Researcher: How does a binder grip a site where greasy side chains sit among charges and loop backbone? The target is a cytochrome c domain-containing protein, and we begin with a 72-residue minibinder.

Target: MRFAPLFLLCFGTAFGADSFITKDEYAKLLYENPRGISCAKCHGEKGEGKIIASYKEEGKKRHLETTPIYMLDYARFKKGTQRAKGVMPQYYLTENEIAALYYYLQTINKPKQKEE

Starting binder: GERRVYSRLIMRDTYPATINGKRYTATNEVIETRVEDDEGPYIEYHNPIHLRSADGTEINIDLYGRVYRYRQ

Predicted complex (target, then binder):
């Protein structure tokens, strides 16, 4: 019912042209901003893991740290993204999004190679 | 033109979480803030995650949201 092509959000779909974004660019952007909160904030820029919190437990300094995820096979990666009830936010990722995230991590962690 | 700035809670979930064999109550929030300035509107997200155990240990994960800038 509120479909007058009006004023408020007429061109909310004008963000970028999908036909001009490469698979590599899409995968990177998704990893960095899947739905407002970056995967990299907890998993590192390349999925290498990082300390995500520092706290004290009975006076002792402790760290909460994620482990690397770039070496997981697809099945384990997918299961990790679908796990409920950990510290990882619930993103409700689609199959295509999970595949793109996996593709990104595989690609960014390939051994350095020739630049053509 | 007039500016509009709002913050709204997109999600708040409280659930049990187990980390290294220890149980916590986790509160996970996503807060969306919409800002309009002279360059146009943009959106920020903040995702605080708070964990508390029965023995009083607290863990705060301080996640910063990504800024989007719309085209008008």
């Amino acid at each position: 019912m509120r479909f007058a092509p009006l004023f408020l959000l007429c061109f909310g779909t004008a963000f970028g042209a999908d036909s001009f974004i490469t698979k590599d660019e899409y995968a990177k952007l998704l990893y960095e901003n899947p739905r407002g909160i970056s995967c990299a904030k907890c998993h590192g820029e390349k999925g290498e893991g990082k300390i995500i919190a520092s706290y004290k437990e009975e006076g002792k300094k402790r760290h909460l740290e994620t482990t690397p995820i770039y070496m997981l096979d697809y099945a384990r990666f997918k299961k990790g993204t679908q796990r409920a009830k950990g510290v990882m936010p619930q993103y409700y990722l689609t199959e295509n999004e999970i595949a793109a995230l996996y593709y990104y991590l595989q690609t960014i962690n390939k051994p350095k190679q020739k630049e053509e | 033109g007039e500016r509009r700035v709002y913050s709204r809670l997109i999600m708040r979930d409280t659930y049990p979480a187990t980390i290294n064999g220890k149980r916590y109550t986790a509160t996970n929030e996503v807060i969306e803030t919409r800002v309009e300035d002279d360059e146009g509107p943009y959106i920020e997200y903040h995702n605080p995650i708070h964990l508390r155990s029965a023995d009083g240990t607290e863990i705060n994960i301080d996640l910063y949201g990504r800024v989007y800038r719309y085209r008008q």

Modeller: It has to cover nonpolar patches while giving nearby polar groups suitable partners. All structures and binding effects here are computed, and none has been checked by experiment. Each design is compared with the incumbent, the best so far.

Researcher: Take tyrosine in place of the binder's Asp13, which has no lasting target contact. Is predicted binding stronger or weaker?

Modeller: Weaker. The ring lies against the target's Ala84 and Gln90, but that added contact does not explain the loss.

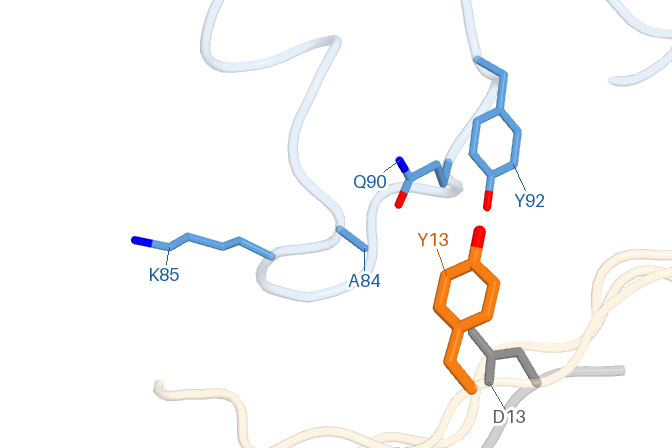
Tyrosine in place of Asp13 near Ala84, Lys85, Gln90 and Tyr92, with the old side chain gray, the new one orange and target residues blue. These views use one predicted model apiece and draw its polar contacts as dashes; the description keeps to bonds found in a majority of the models.

Researcher: The binder's Glu58 only grazes the target's Tyr55. With glutamine in its place, is tighter binding predicted?

Modeller: No, it is essentially unchanged. Glutamine grazes the same ring, so the charge seems to matter little.

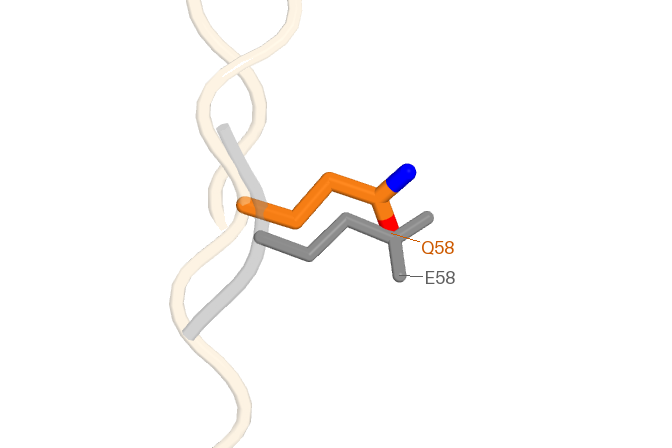
Glutamine in place of Glu58, with no target residue close enough to draw.

Researcher: The binder's Ile61 rests on the target's Ile52 and Val87. Does tyrosine in its place impair predicted binding?

Modeller: Yes, severely, and no reliable bound arrangement emerges. A large, hydroxyl-tipped ring may not fit this aliphatic patch.

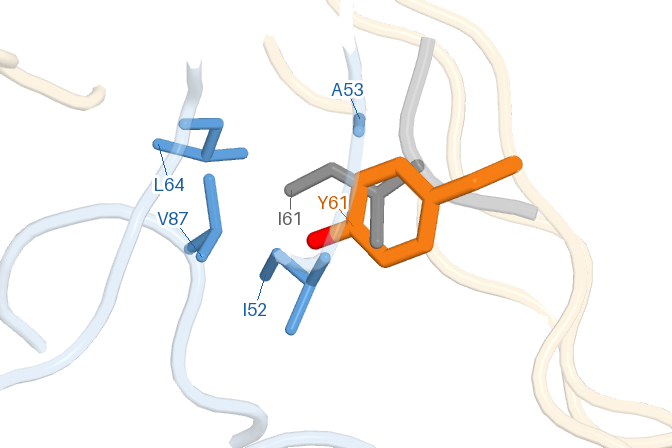
Tyrosine in place of Ile61, with the target's Ile52, Ala53, Leu64 and Val87.

Researcher: Does aspartate in place of Glu58, at that glancing contact with the target's Tyr55, weaken modelled binding?

Modeller: No, it looks unaffected. The contact stays marginal, suggesting that side-chain length matters as little as charge here.

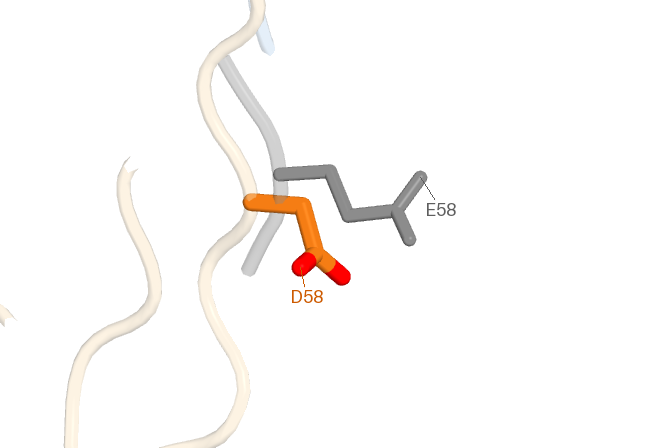
Aspartate in place of Glu58, with no target residue within drawing range.

Researcher: The binder's Pro16 brushes the target's Lys85. Do the predictions prefer alanine in its place?

Modeller: They favor neither. Alanine has no persistent contact, but there was probably little to lose.

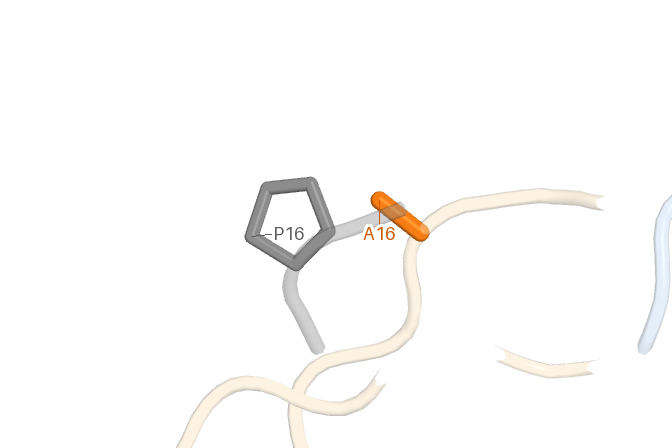
Alanine in place of Pro16, with no target residue near enough to show.

Researcher: What about alanine in place of Leu51, which leans on the target's Val87? Is binding expected to be stronger or weaker?

Modeller: About equal. That contact disappears, while the binder's Ile61 gains one with the target's Ala53, which may compensate.

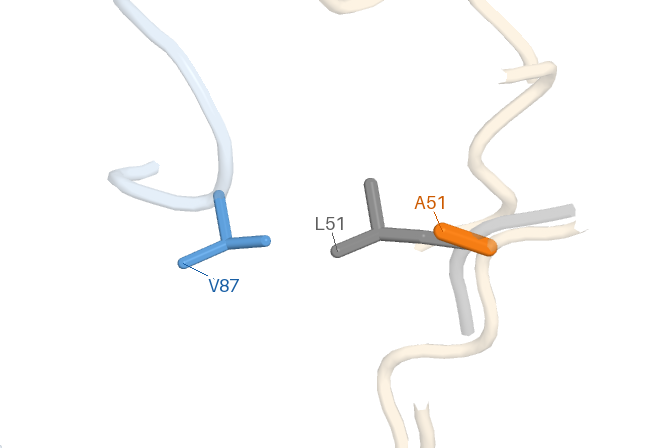
Alanine in place of Leu51, with the target's Val87.

Researcher: The binder's Gly65 hardly reaches the target's Gly36 and Ile37. Is isoleucine in its place predicted to bind more tightly?

Modeller: No, about the same. Isoleucine meets the target's Asn33, Gly36, Ser38 and Lys41, but the binder shifts and its Leu63 leaves the target's Cys42. Gains and losses may cancel.

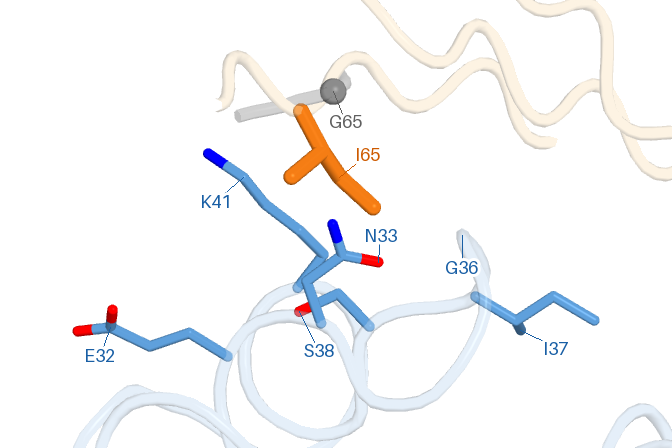
Isoleucine in place of Gly65 near the target's Asn33, Gly36, Ser38 and Lys41, with the old binder overlaid on the new pose.

Researcher: The binder's Arg66 touches the target's Glu32 and forms a backbone hydrogen bond with Gly36. Does glutamate in its place impair binding?

Modeller: No, predicted binding is intact. Glutamate lies against the target's Pro34 instead. The binder's Tyr15 also reaches the target's Val87, and its Thr18 pairs backbones with the target's Lys85. The arginine seems dispensable.

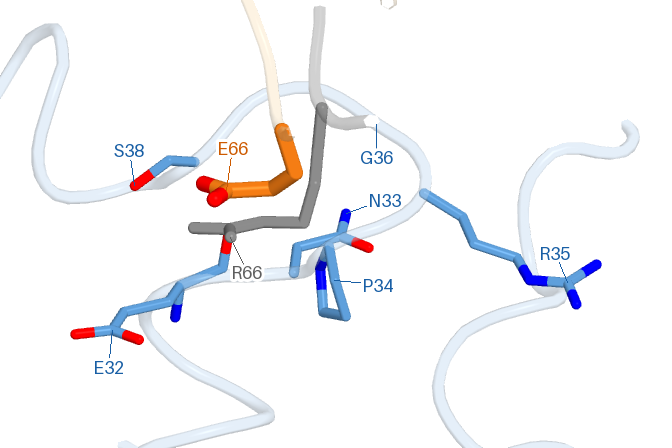
Glutamate in place of Arg66, with the target's Glu32, Pro34 and Gly36.

Researcher: Consider glutamine in place of Tyr24, which skims the target's Tyr55, together with tyrosine in place of Asn47, which sits on the target's Ile37. Does the pair weaken binding?

Modeller: Yes, drastically in the prediction, leaving no trustworthy pose. Crowding at Ile37 or disruption of the binder's own strands is conceivable, but neither change can be singled out.

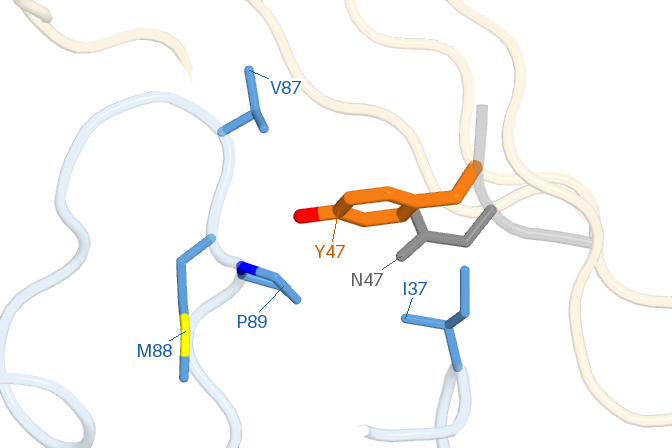
Tyrosine in place of Asn47, with the target's Ile37, Val87, Met88 and Pro89.

Researcher: The binder's Arg71 makes no consistent target contact. Would lysine in its place be preferred?

Modeller: No, neither is predicted to bind better. The pose moves and the binder's Tyr45 meets the target's Ile37, but the lysine stays unengaged, which probably explains the tolerance.

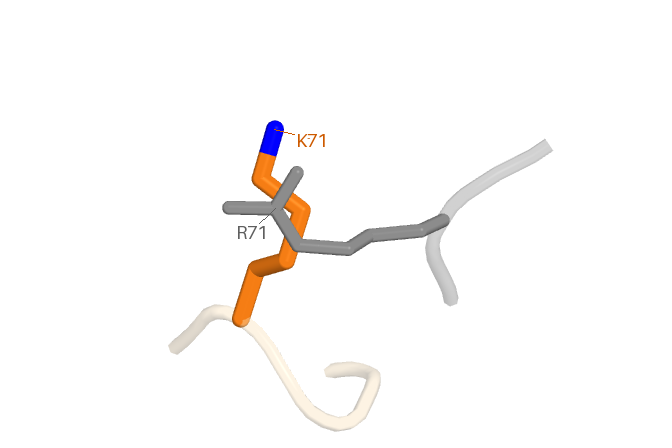
Lysine in place of Arg71, with the old binder overlaid on the new pose and no target residue close enough to draw.

Researcher: Take glutamate in place of Gly65, which scarcely touches the target's Gly36 and Ile37. Is predicted binding stronger or weaker?

Modeller: Stronger, so this becomes the incumbent. Glutamate forms a salt bridge with the target's Lys41. The binder's Tyr15 and Thr18 gain the same contacts that brought no benefit with Glu66, so the charge pairing is the likelier cause.

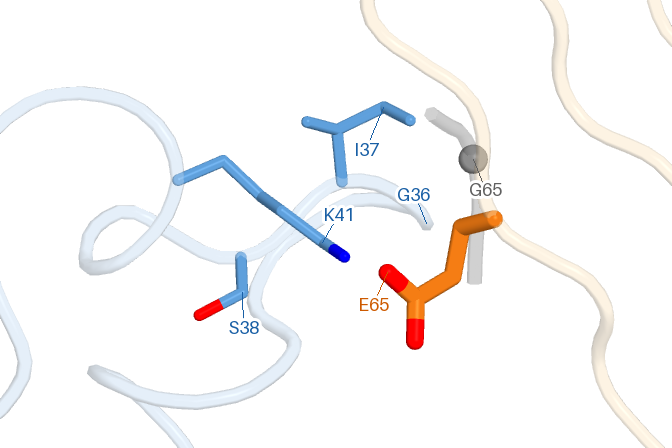
Glutamate in place of Gly65, with the target's Gly36, Ile37, Ser38 and Lys41.

Researcher: With arginine in place of Glu65, the partner of the target's Lys41, is tighter binding expected?

Modeller: No, it is much weaker, so glutamate stays. Arginine hydrogen-bonds to the target's Asn33 and Gly36 backbone and touches Ile37, but the salt bridge is gone. The binder's Tyr15 also trades the target's Val87 and Pro89 for a bond to Gly86. A positive charge probably suits Lys41's neighborhood poorly.

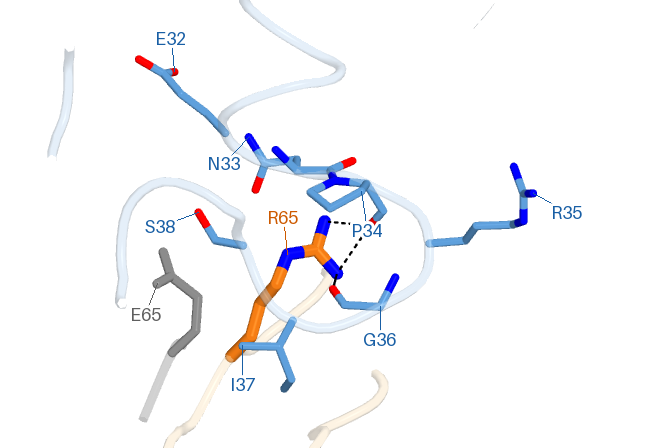
Arginine in place of Glu65, with the target's Asn33, Gly36, Ile37 and Ser38.

Researcher: Consider glutamine in place of Asn28, which contacts the target's Pro89, plus tyrosine in place of Ile59, which rests on the target's Tyr55. Do they impair predicted binding?

Modeller: No, they improve it, and both join the incumbent. Each keeps its contact and adds a hydrogen bond to target backbone, Gln28 at Val87 and Tyr59 at Lys56. The binder shifts, bringing its Met11 onto the target's Pro89, Gln90 and Tyr92 as its Tyr15 leaves Val87 and Pro89. The added bonds plausibly help, though the credit cannot be divided.

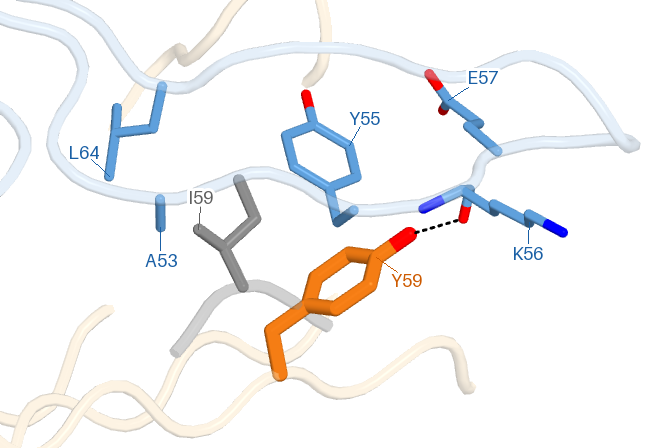
Tyrosine in place of Ile59, with the target's Ala53, Tyr55, Lys56, Glu57 and Leu64.

Researcher: The binder's Tyr15 now lies along the target's Ala84, Lys85 and Gly86, hydrogen-bonding to the Gly86 backbone. Does arginine in its place weaken binding?

Modeller: No, it is predicted to strengthen it, and arginine is carried forward. It still touches Ala84 and bonds to the backbone of both Gly86 and Met88. Its several hydrogen-bond donors probably suit this loop's carbonyls. The binder's Ile19 also meets the target's Leu64, while its Gln28 slips off the target's Pro89.

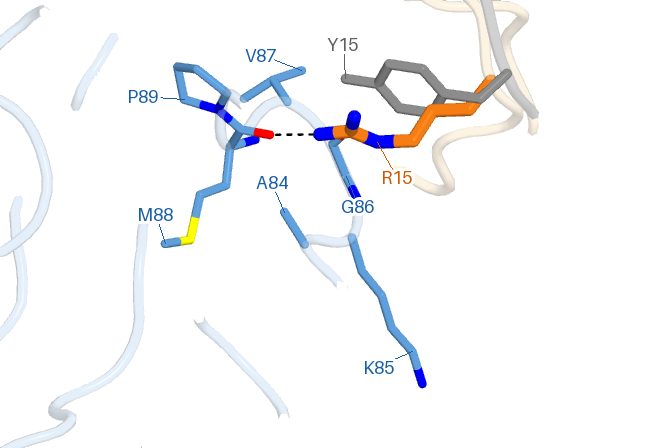
Arginine in place of Tyr15, with the target's loop from Ala84 to Pro89.

Researcher: The binder's Tyr59 holds the target's Tyr55 and Lys56 backbone, and its Glu65 now hydrogen-bonds to the target's Ser38 and lies against Lys41. Would methionine in place of Tyr59 with alanine in place of Glu65 be preferred?

Modeller: No, the incumbent is predicted to bind far better. Methionine keeps only the Tyr55 contact, and alanine just brushes the target's Asn33 and Ser38. The binder shifts, gaining contact with the target's Ile37 and Cys42 but losing some with Pro89 and Tyr92. The missing hydrogen bonds probably matter, though neither change is isolated.

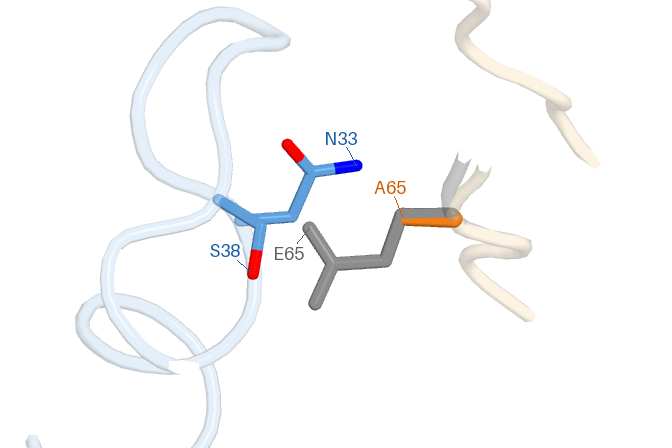
Alanine in place of Glu65 near the target's Asn33 and Ser38, with the old binder overlaid on the new pose.

Researcher: The binder's Ala17 sits against the target's Gly86. With methionine in its place, is predicted binding stronger or weaker?

Modeller: Weaker. Methionine additionally reaches the target's Leu64 and Val87, and other contacts form at Pro89 and Ile37, but the binder's Met11 loses the target's Tyr92. Extra bulk may unsettle the fit, though the contacts give no clear answer.

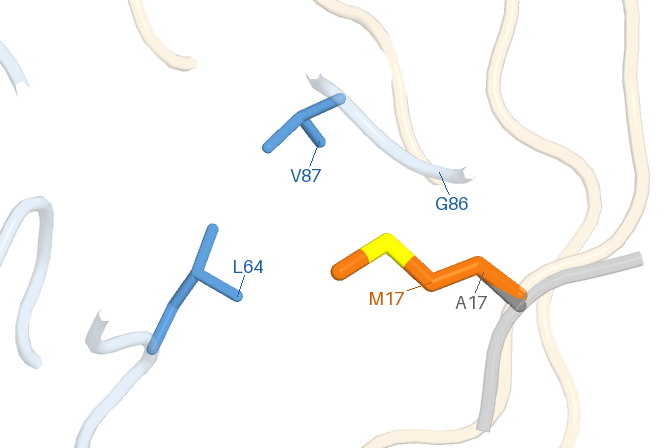
Methionine in place of Ala17, with the target's Leu64, Gly86 and Val87.

Researcher: Which design is best overall?

Modeller: The one carrying Arg15, Gln28, Tyr59 and Glu65. Its interface is modelled with confidence, and it is predicted to bind far better than the starting binder.

Its sequence: GERRVYSRLIMRDTRPATINGKRYTATQEVIETRVEDDEGPYIEYHNPIHLRSADGTEYNIDLYERVYRYRQ

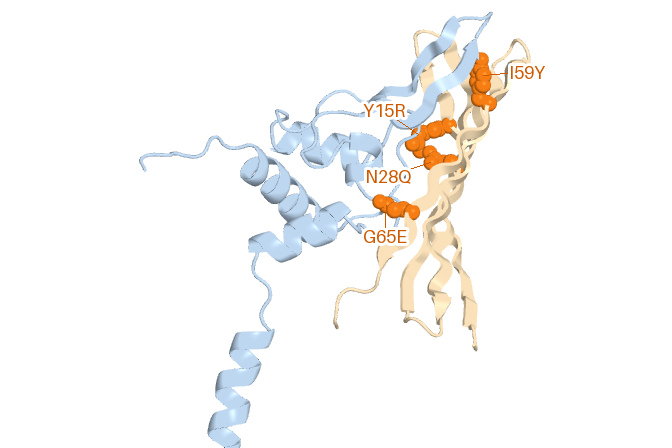
The final complex, with the target pale blue, the binder pale orange and side chains that differ from the start as orange spheres.

Researcher: So what does this target want from a binder?

Modeller: The predictions favor well-placed polar partners alongside a close nonpolar fit. On the binder, that means glutamate at 65 facing the target's Ser38 and Lys41, and arginine at 15 bonding to the backbone of Gly86 and Met88. Gln28 and Tyr59, favored as a pair, add backbone bonds at the target's Val87 and Lys56.

The binder's Ile19, Ile49, Ile61 and Leu63 cover the target's Leu64, Val87, Ala53, Ile37 and Ile52, while its Met11 and Val30 meet the target's Pro89. The binder's Lys22 pairs with the target's Glu57. Of these supporting positions, only 61 was varied.

Binder positions 16, 51, 58, 66 and 71 tolerate the changes tried. The predictions argue against arginine at 65, tyrosine at 13 or 61, methionine at 17, and the pairs Gln24 with Tyr47 and Met59 with Ala65. Simply touching more of the target does not reliably improve predicted binding.